The starting design is an antibody Fv set against a BON domain-containing protein from the Terrabacteria group, possibly a single domain of it.

Target: MPLEDKQTRRLVEREVAKHPIDSSLMTVAVINGVAYLGGRAGPLRGALGRGVDVKRELGLIAEAVSQLRGIQDVVNDVQLGL

Starting design: VH: QVQLQQPGAELVKPGASVKLSCKASGYTSKNQRSHWVKQRPGHGLEWIGEINLDTGETNYNEKIQKKATLTADKSSSTAFMQLSSLTSEDSAVYYCARYFPLTHTMVWGAGTTVTVSS VL: DILLTQSPAILSVSPGERVSFSCRASQSVYFLLHWYQQRTNGSPRLLIKYVNRLASGIPSRFSGSGSGTDFTLSINSVESEDIANYYCQQRNRNTMTFGSGTKLEIK

Folding the sequences together gives this model.
């Protein structure tokens, strides 16, 4: 795994963590500047998850990731539900 | 809808240069990448290179003789390819393609037919 | 450098038949493999990106599969408008490569 892809993966993981969803079962890979978002995501428990549209948040994540330095494209293959 | 505009044809003499343009209509987004692809008559598709319109970063096909220099004008959303020292082997259709990461779309121009007469 | 070999060079089928196009990479391209259609006198048109994801506006009769070095494009019921050349394409960090192409003919 090239060092640049490894460093870019960390930036993607940090970006995912900023969003109000349960991303604990998501997977992140970066290959040749292409970010792959896989696994599963769901709502946060309790008040933090109230009113949050997880599908919409995943779209916002993909948009934000696509703007990161070193990312040329994003593949969003995350399934809804934990 | 985003469309790419390319001139339809260019007639040039051997040894000359030509500068091809590829303008995206209307819409501007960050991190657009413009690709250029050559297709000789009866042949497949050959990638020439790419340019990021925001940063100016370029990548070129290292397997072929460098004939192309890629530039861009970010404010007009226009990519340019200058082809130099033209020979009959450079007679081809030259496509531009533009990737828009925010919408995840790849748009192709109609191509410019370059004819090197001799 | 990565070489993409497409076989066969020409496929000739009847309308309604299922057809498959093969693309082999000389080394792994992971999931970074795409398919293009080019009709006579037309521009290339993206059909499938990242192995199996249909591009916007592409009919569901098109599908893709594979991984690593061996990839397949399929049309489950060929229509006359599918007459075209089909190219696989890969991109690594610094280069983009197109396959040799397969021409689809309808008899």

Numbering is sequential along each chain. The prefixes H: and L: mark the binder's heavy and light chains, and unprefixed residues belong to the target. All structures are computer models, and effects on binding are predicted from their interfaces rather than measured.

The light chain supplies most of the initial contact. Its CDR-L1 and CDR-L2 loops cover the strand residues I31, V34, Y36 and V75, while CDR-L3 meets N32 and Q72 and forms salt bridges with E4 and D5. CDR-H3 reaches E63 and Q67, and both chains hydrogen-bond to D73. Each variant is compared with its parent, the best design up to that point.

## Variant 1: H:L102I

H:L102, in CDR-H3, packs against E63 and Q67. Swapping it for isoleucine leaves predicted affinity about level, and the parent stays. Isoleucine keeps only E63, while other heavy-chain residues gain contacts with Q67 and Q72, perhaps offsetting the loss.

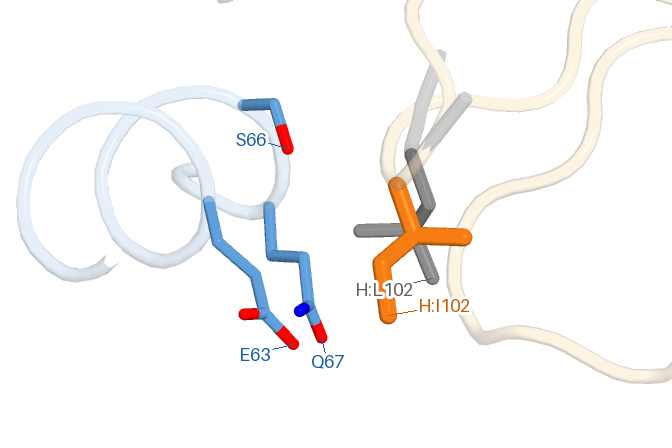
H:L102I near E63, S66 and Q67, with the old side chain gray, the new one orange and target residues blue. The close-ups each come from a single predicted structure, whose polar contacts are dashed; the description keeps to bonds found in a majority of the models.

## Variant 2: H:H104R + L:Y50D

H:H104 grazes D73 and V74, whereas L:Y50 packs on V34, D73 and V75 and hydrogen-bonds to D73. The pair is predicted to weaken binding greatly and is dropped. No reliable pose emerges. Aspartate would remove the ring and put a negative charge near D73, although the arginine could also be responsible.

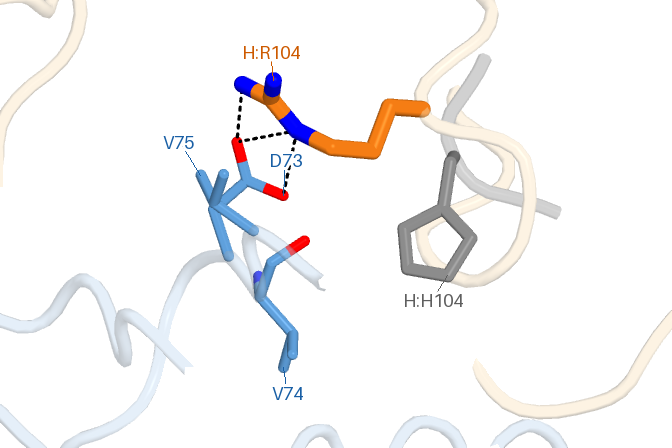
H:H104R beside D73, V74 and V75.

## Variant 3: H:P101I + L:Y50K

Here lysine replaces the same tyrosine, and isoleucine replaces a proline that lightly touches S66 and Q72. Predicted affinity falls steeply, so neither is kept. The complex cannot be modelled with confidence. Lysine might complement D73 but lacks a flat packing surface, and losing proline may loosen CDR-H3.

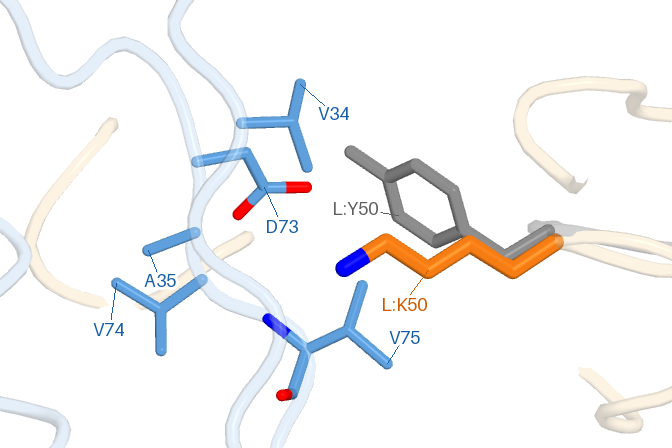
L:Y50K laid onto the parent's pose, near V34, D73 and V75.

## Variant 4: H:L102N

The leucine against E63 and Q67 now becomes a polar asparagine. This variant is predicted to bind more tightly and becomes the parent. Asparagine still packs on E63, while the H:P101 backbone gains a hydrogen bond to S66, H:R33 bonds to the I71 backbone, and H:Y99 packs on Q72. An amide probably suits these polar surroundings better than either leucine or isoleucine.

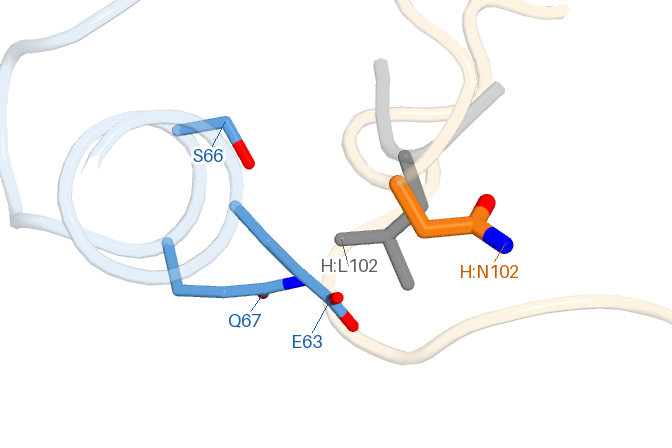
H:L102N with E63, S66 and Q67.

## Variant 5: L:L32R

L:L32 lies in CDR-L1 against I31, N32 and V34. With arginine there, predicted affinity falls sharply, and the swap is discarded. The model finds no dependable arrangement, plausibly because a long, charged side chain fits poorly against this largely nonpolar patch.

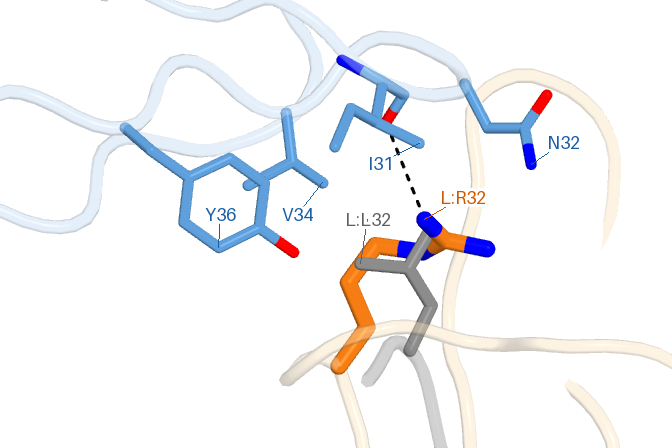
L:L32R facing I31, N32, V34 and Y36.

## Variant 6: L:N92D

L:N92, in CDR-L3, rests against the target's N32. Aspartate is nearly the same shape, yet it is predicted to weaken binding severely and is not retained. The pose becomes uncertain, so contacts offer no explanation. The added charge or the loss of the amide's hydrogen-bond donor may matter.

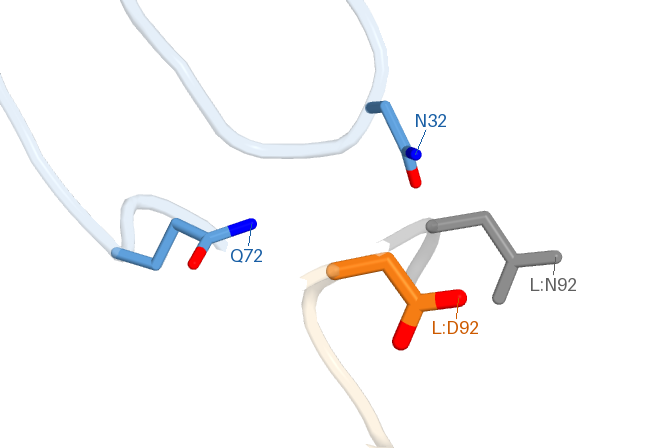
L:N92D beside N32 and Q72.

## Variant 7: H:R33E

In CDR-H1, H:R33 packs on Q72 and hydrogen-bonds to the backbone of I71 and Q72. The glutamate variant is predicted to bind far more weakly, leaving the parent in place. It has no trustworthy pose. Glutamate cannot donate hydrogen bonds to backbone carbonyls, and nearby D73 may repel it.

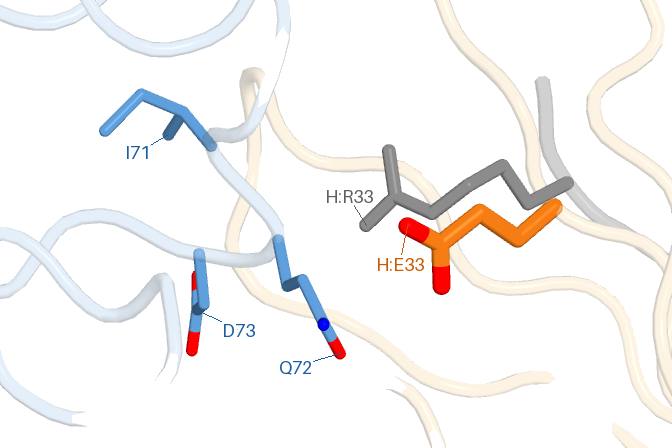
H:R33E overlaid on the parent's pose, with I71, Q72 and D73.

## Variant 8: L:L32I + L:R53K

These conservative swaps alter the leucine on I31, N32 and V34 and the CDR-L2 arginine paired with D77. Predicted affinity rises, and both carry forward. Isoleucine holds I31 and V34 but leaves N32, while lysine preserves the salt bridge and adds packing on V75. H:R33 loses its bond to I71. A closer fit to the strands may explain the gain, but neither swap can be credited alone.

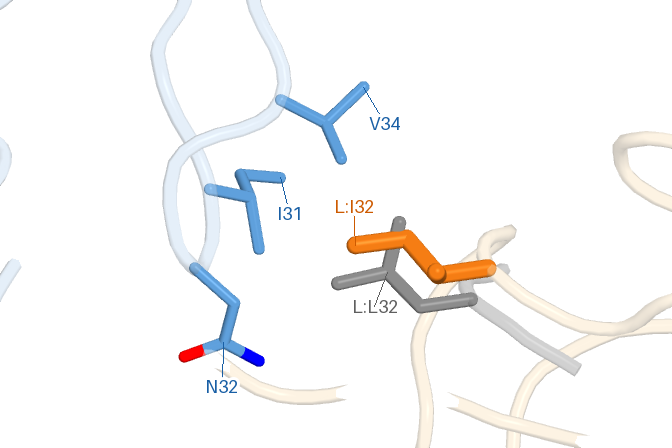
L:L32I against I31, N32 and V34.

## Variant 9: H:Y99L

H:Y99 packs on Q72 and D73, hydrogen-bonding to the backbone of the first and to the second. Leucine is predicted to strengthen binding, making this the new parent. It only brushes Q72, but the backbones of H:N102 and L:R93 now bond to D73 and Q72, respectively. Although H:R33 loses its Q72 hydrogen bond and some packing on V74 and V75 goes, the smaller residue seems to let both loops settle more favorably.

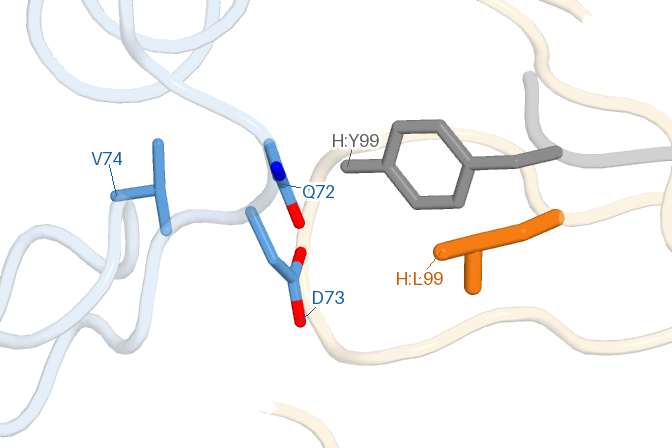
H:Y99L near Q72, D73 and V74.

## Variant 10: H:N31K

H:N31 hydrogen-bonds to the backbone of S66 and I71. Lysine makes no appreciable difference to predicted affinity and is not adopted. It keeps I71 and trades S66 for the L68 backbone, suggesting that either donor can serve here.

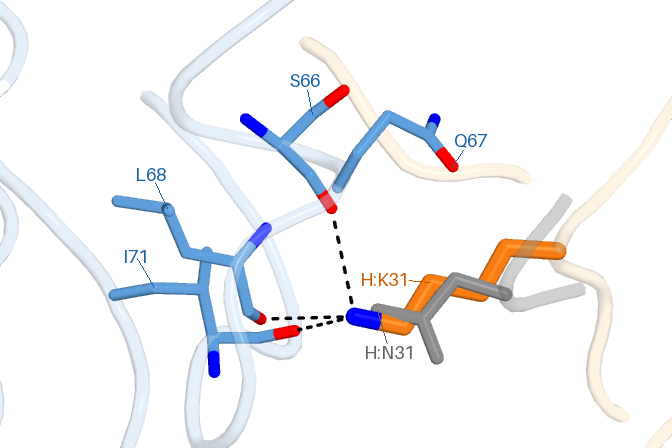
H:N31K among S66, Q67, L68 and I71.

## Variant 11: H:N102L + L:R93Y

The parent's H:N102 bonds through its backbone to D73. L:R93 forms salt bridges with E4 and D5, packs on N32, and hydrogen-bonds to G70 and Q72. With both replaced, predicted affinity falls a long way, and the pair is rejected. Leucine packs on A62, E63 and S66 without the D73 bond, and tyrosine scarcely reaches N32. Both loops apparently lose their anchors, though the effects cannot be separated.

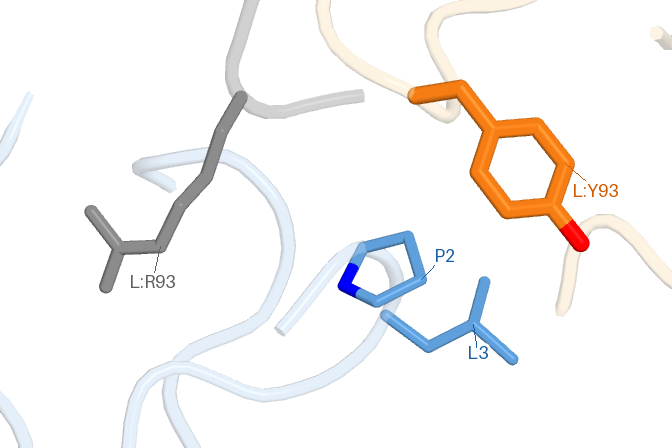
L:R93Y near P2 and L3, with the parent laid onto the variant's pose.

## Variant 12: L:Y30K + L:I32M

Both CDR-L1 residues pack on I31, and L:I32 also meets V34. This variant is predicted to bind much more weakly, so the parent stands. Lysine hardly contacts I31, methionine retains only V34, and the hydrogen bonds from H:N102 to D73 and L:R91 to Q72 disappear. Two flexible chains probably cover I31 less well than a ring and a compact branched residue.

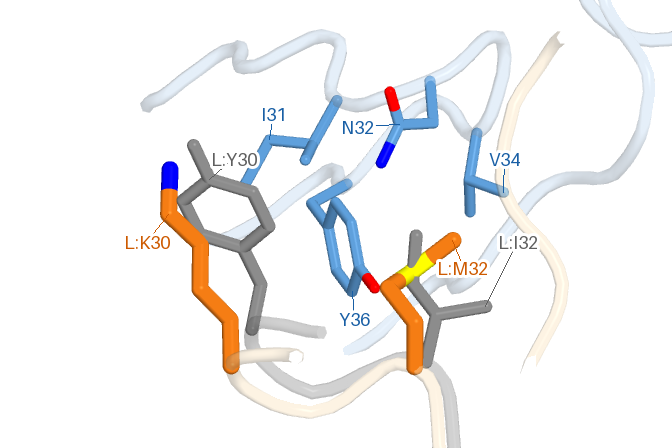
L:Y30K + L:I32M with I31, N32, V34 and Y36.

## Variant 13: L:R91K + L:R93Y

L:R91 packs on and hydrogen-bonds to Q72, while L:R93 spans E4, D5, N32, G70 and Q72. Together the swaps are predicted to strengthen binding, and both enter the parent. Lysine keeps the Q72 hydrogen bond. Tyrosine gives up the salt bridges but packs on N32, G33, G70 and Q72, retaining the backbone bond to Q72. Glycines, lacking side chains, may offer the ring a flat seat. The contrast with variant 11 suggests that this tyrosine depends on its partners, here L:K91 and H:N102.

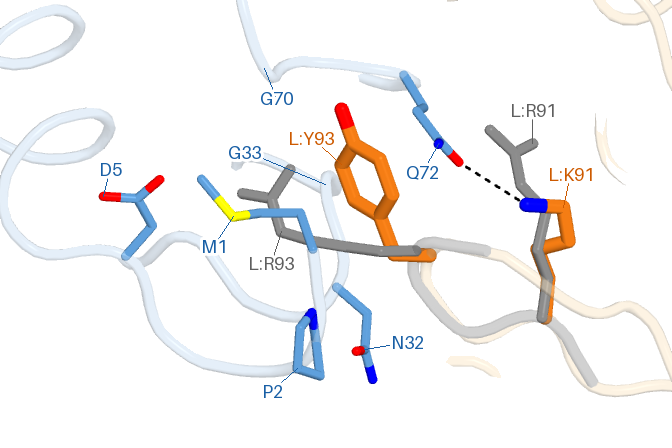
L:R91K + L:R93Y around N32, G33, G70 and Q72.

## Variant 14: H:R33K + L:Y50H

H:R33 now simply packs on Q72, and L:Y50 still bridges V34, D73 and V75. Despite the chemical similarity of the replacements, predicted affinity falls heavily and neither is kept. No convincing pose forms. Histidine may be too short to reach D73 while covering the valines, but a contribution from lysine cannot be excluded.

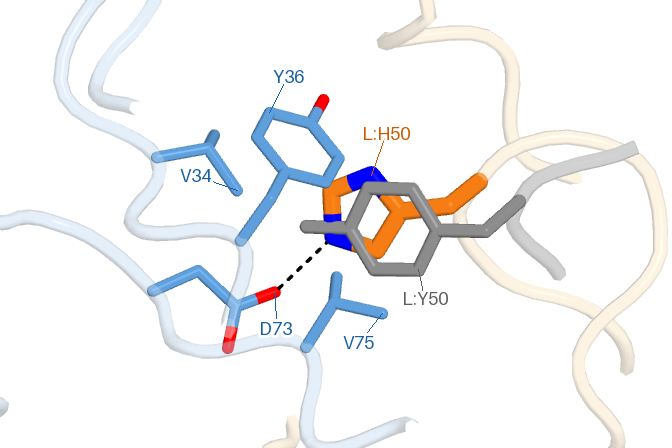
L:Y50H beside V34, Y36, D73 and V75.

## Variant 15: L:Y30M

In this parent, L:Y30 packs on the target's L3 and I31. Methionine is predicted to weaken binding substantially and is set aside. It keeps only I31, and L:Y93 loses both its G33 contact and its backbone bond to Q72. Consistent with variant 12, the broad ring seems to help seat the light chain.

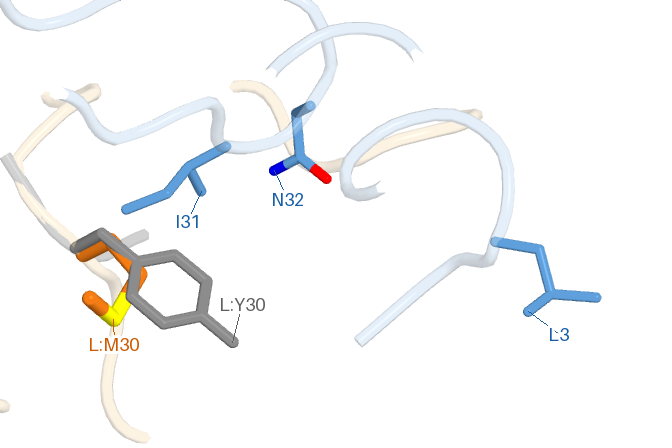
L:Y30M near the target's L3, I31 and N32.

## Variant 16: L:I32N

Asparagine replaces the isoleucine lying on I31 and V34. Predicted affinity rises, and the swap is kept. Asparagine makes only glancing contact with V34 and Y36, and L:F31 leaves V34, but L:Y30 gains M1 and Y36, and L:Y50 also reaches Y36. A short residue here may make room for these rings, which would also fit the results with the longer arginine and methionine.

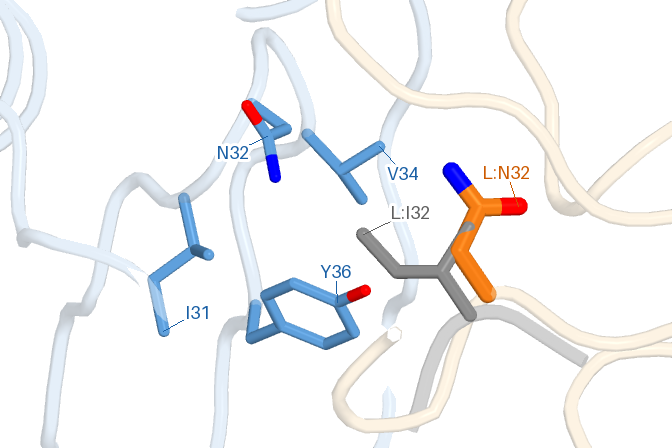
L:I32N with I31, N32, V34 and Y36.

## What the predictions favor

Variant 16 is the best design overall and is predicted to bind far more tightly than the start, with a confidently modelled interface. It carries H:Y99L + H:L102N + L:L32N + L:R53K + L:R91K + L:R93Y.

Final design: VH: QVQLQQPGAELVKPGASVKLSCKASGYTSKNQRSHWVKQRPGHGLEWIGEINLDTGETNYNEKIQKKATLTADKSSSTAFMQLSSLTSEDSAVYYCARLFPNTHTMVWGAGTTVTVSS VL: DILLTQSPAILSVSPGERVSFSCRASQSVYFNLHWYQQRTNGSPRLLIKYVNKLASGIPSRFSGSGSGTDFTLSINSVESEDIANYYCQQKNYNTMTFGSGTKLEIK

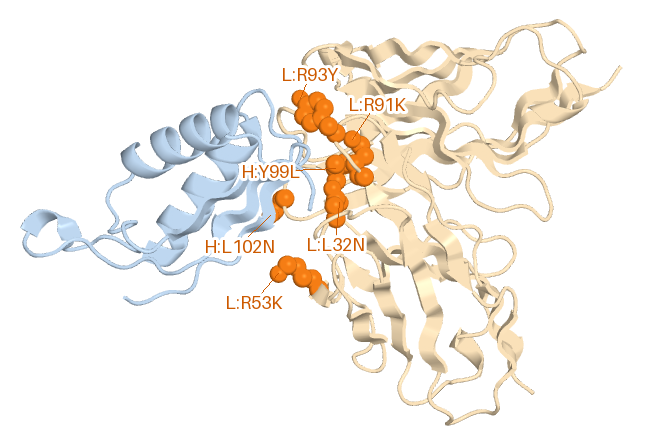
The final complex, with the target pale blue, the binder pale orange and side chains that differ from the start as orange spheres.

The predictions favor aromatic cover for the target's nonpolar face: tyrosine at L:30 on the N-terminus, I31 and Y36, and at L:50 on V34, Y36 and V75, with a hydrogen bond to D73. Every replacement at L:50 fares poorly in the models, though always alongside another swap. Tyrosine at L:93 suits N32, G33 and Q72 when accompanied by L:K91 and H:N102.

The stretch from Q72 to V74 calls for hydrogen bonds, supplied by L:K91, the L:Y93 backbone and the CDR-H3 backbone from H:102 to H:104. Leucine at H:99 and asparagine at H:102 and L:32 appear to help by letting their neighbors fit. The predictions also favor retaining a donor at H:31, arginine at H:33 and a positive charge at L:53 opposite D77. They disfavor acidic residues at H:33 and L:92, long side chains at L:32, and flexible substitutes for the ring at L:30.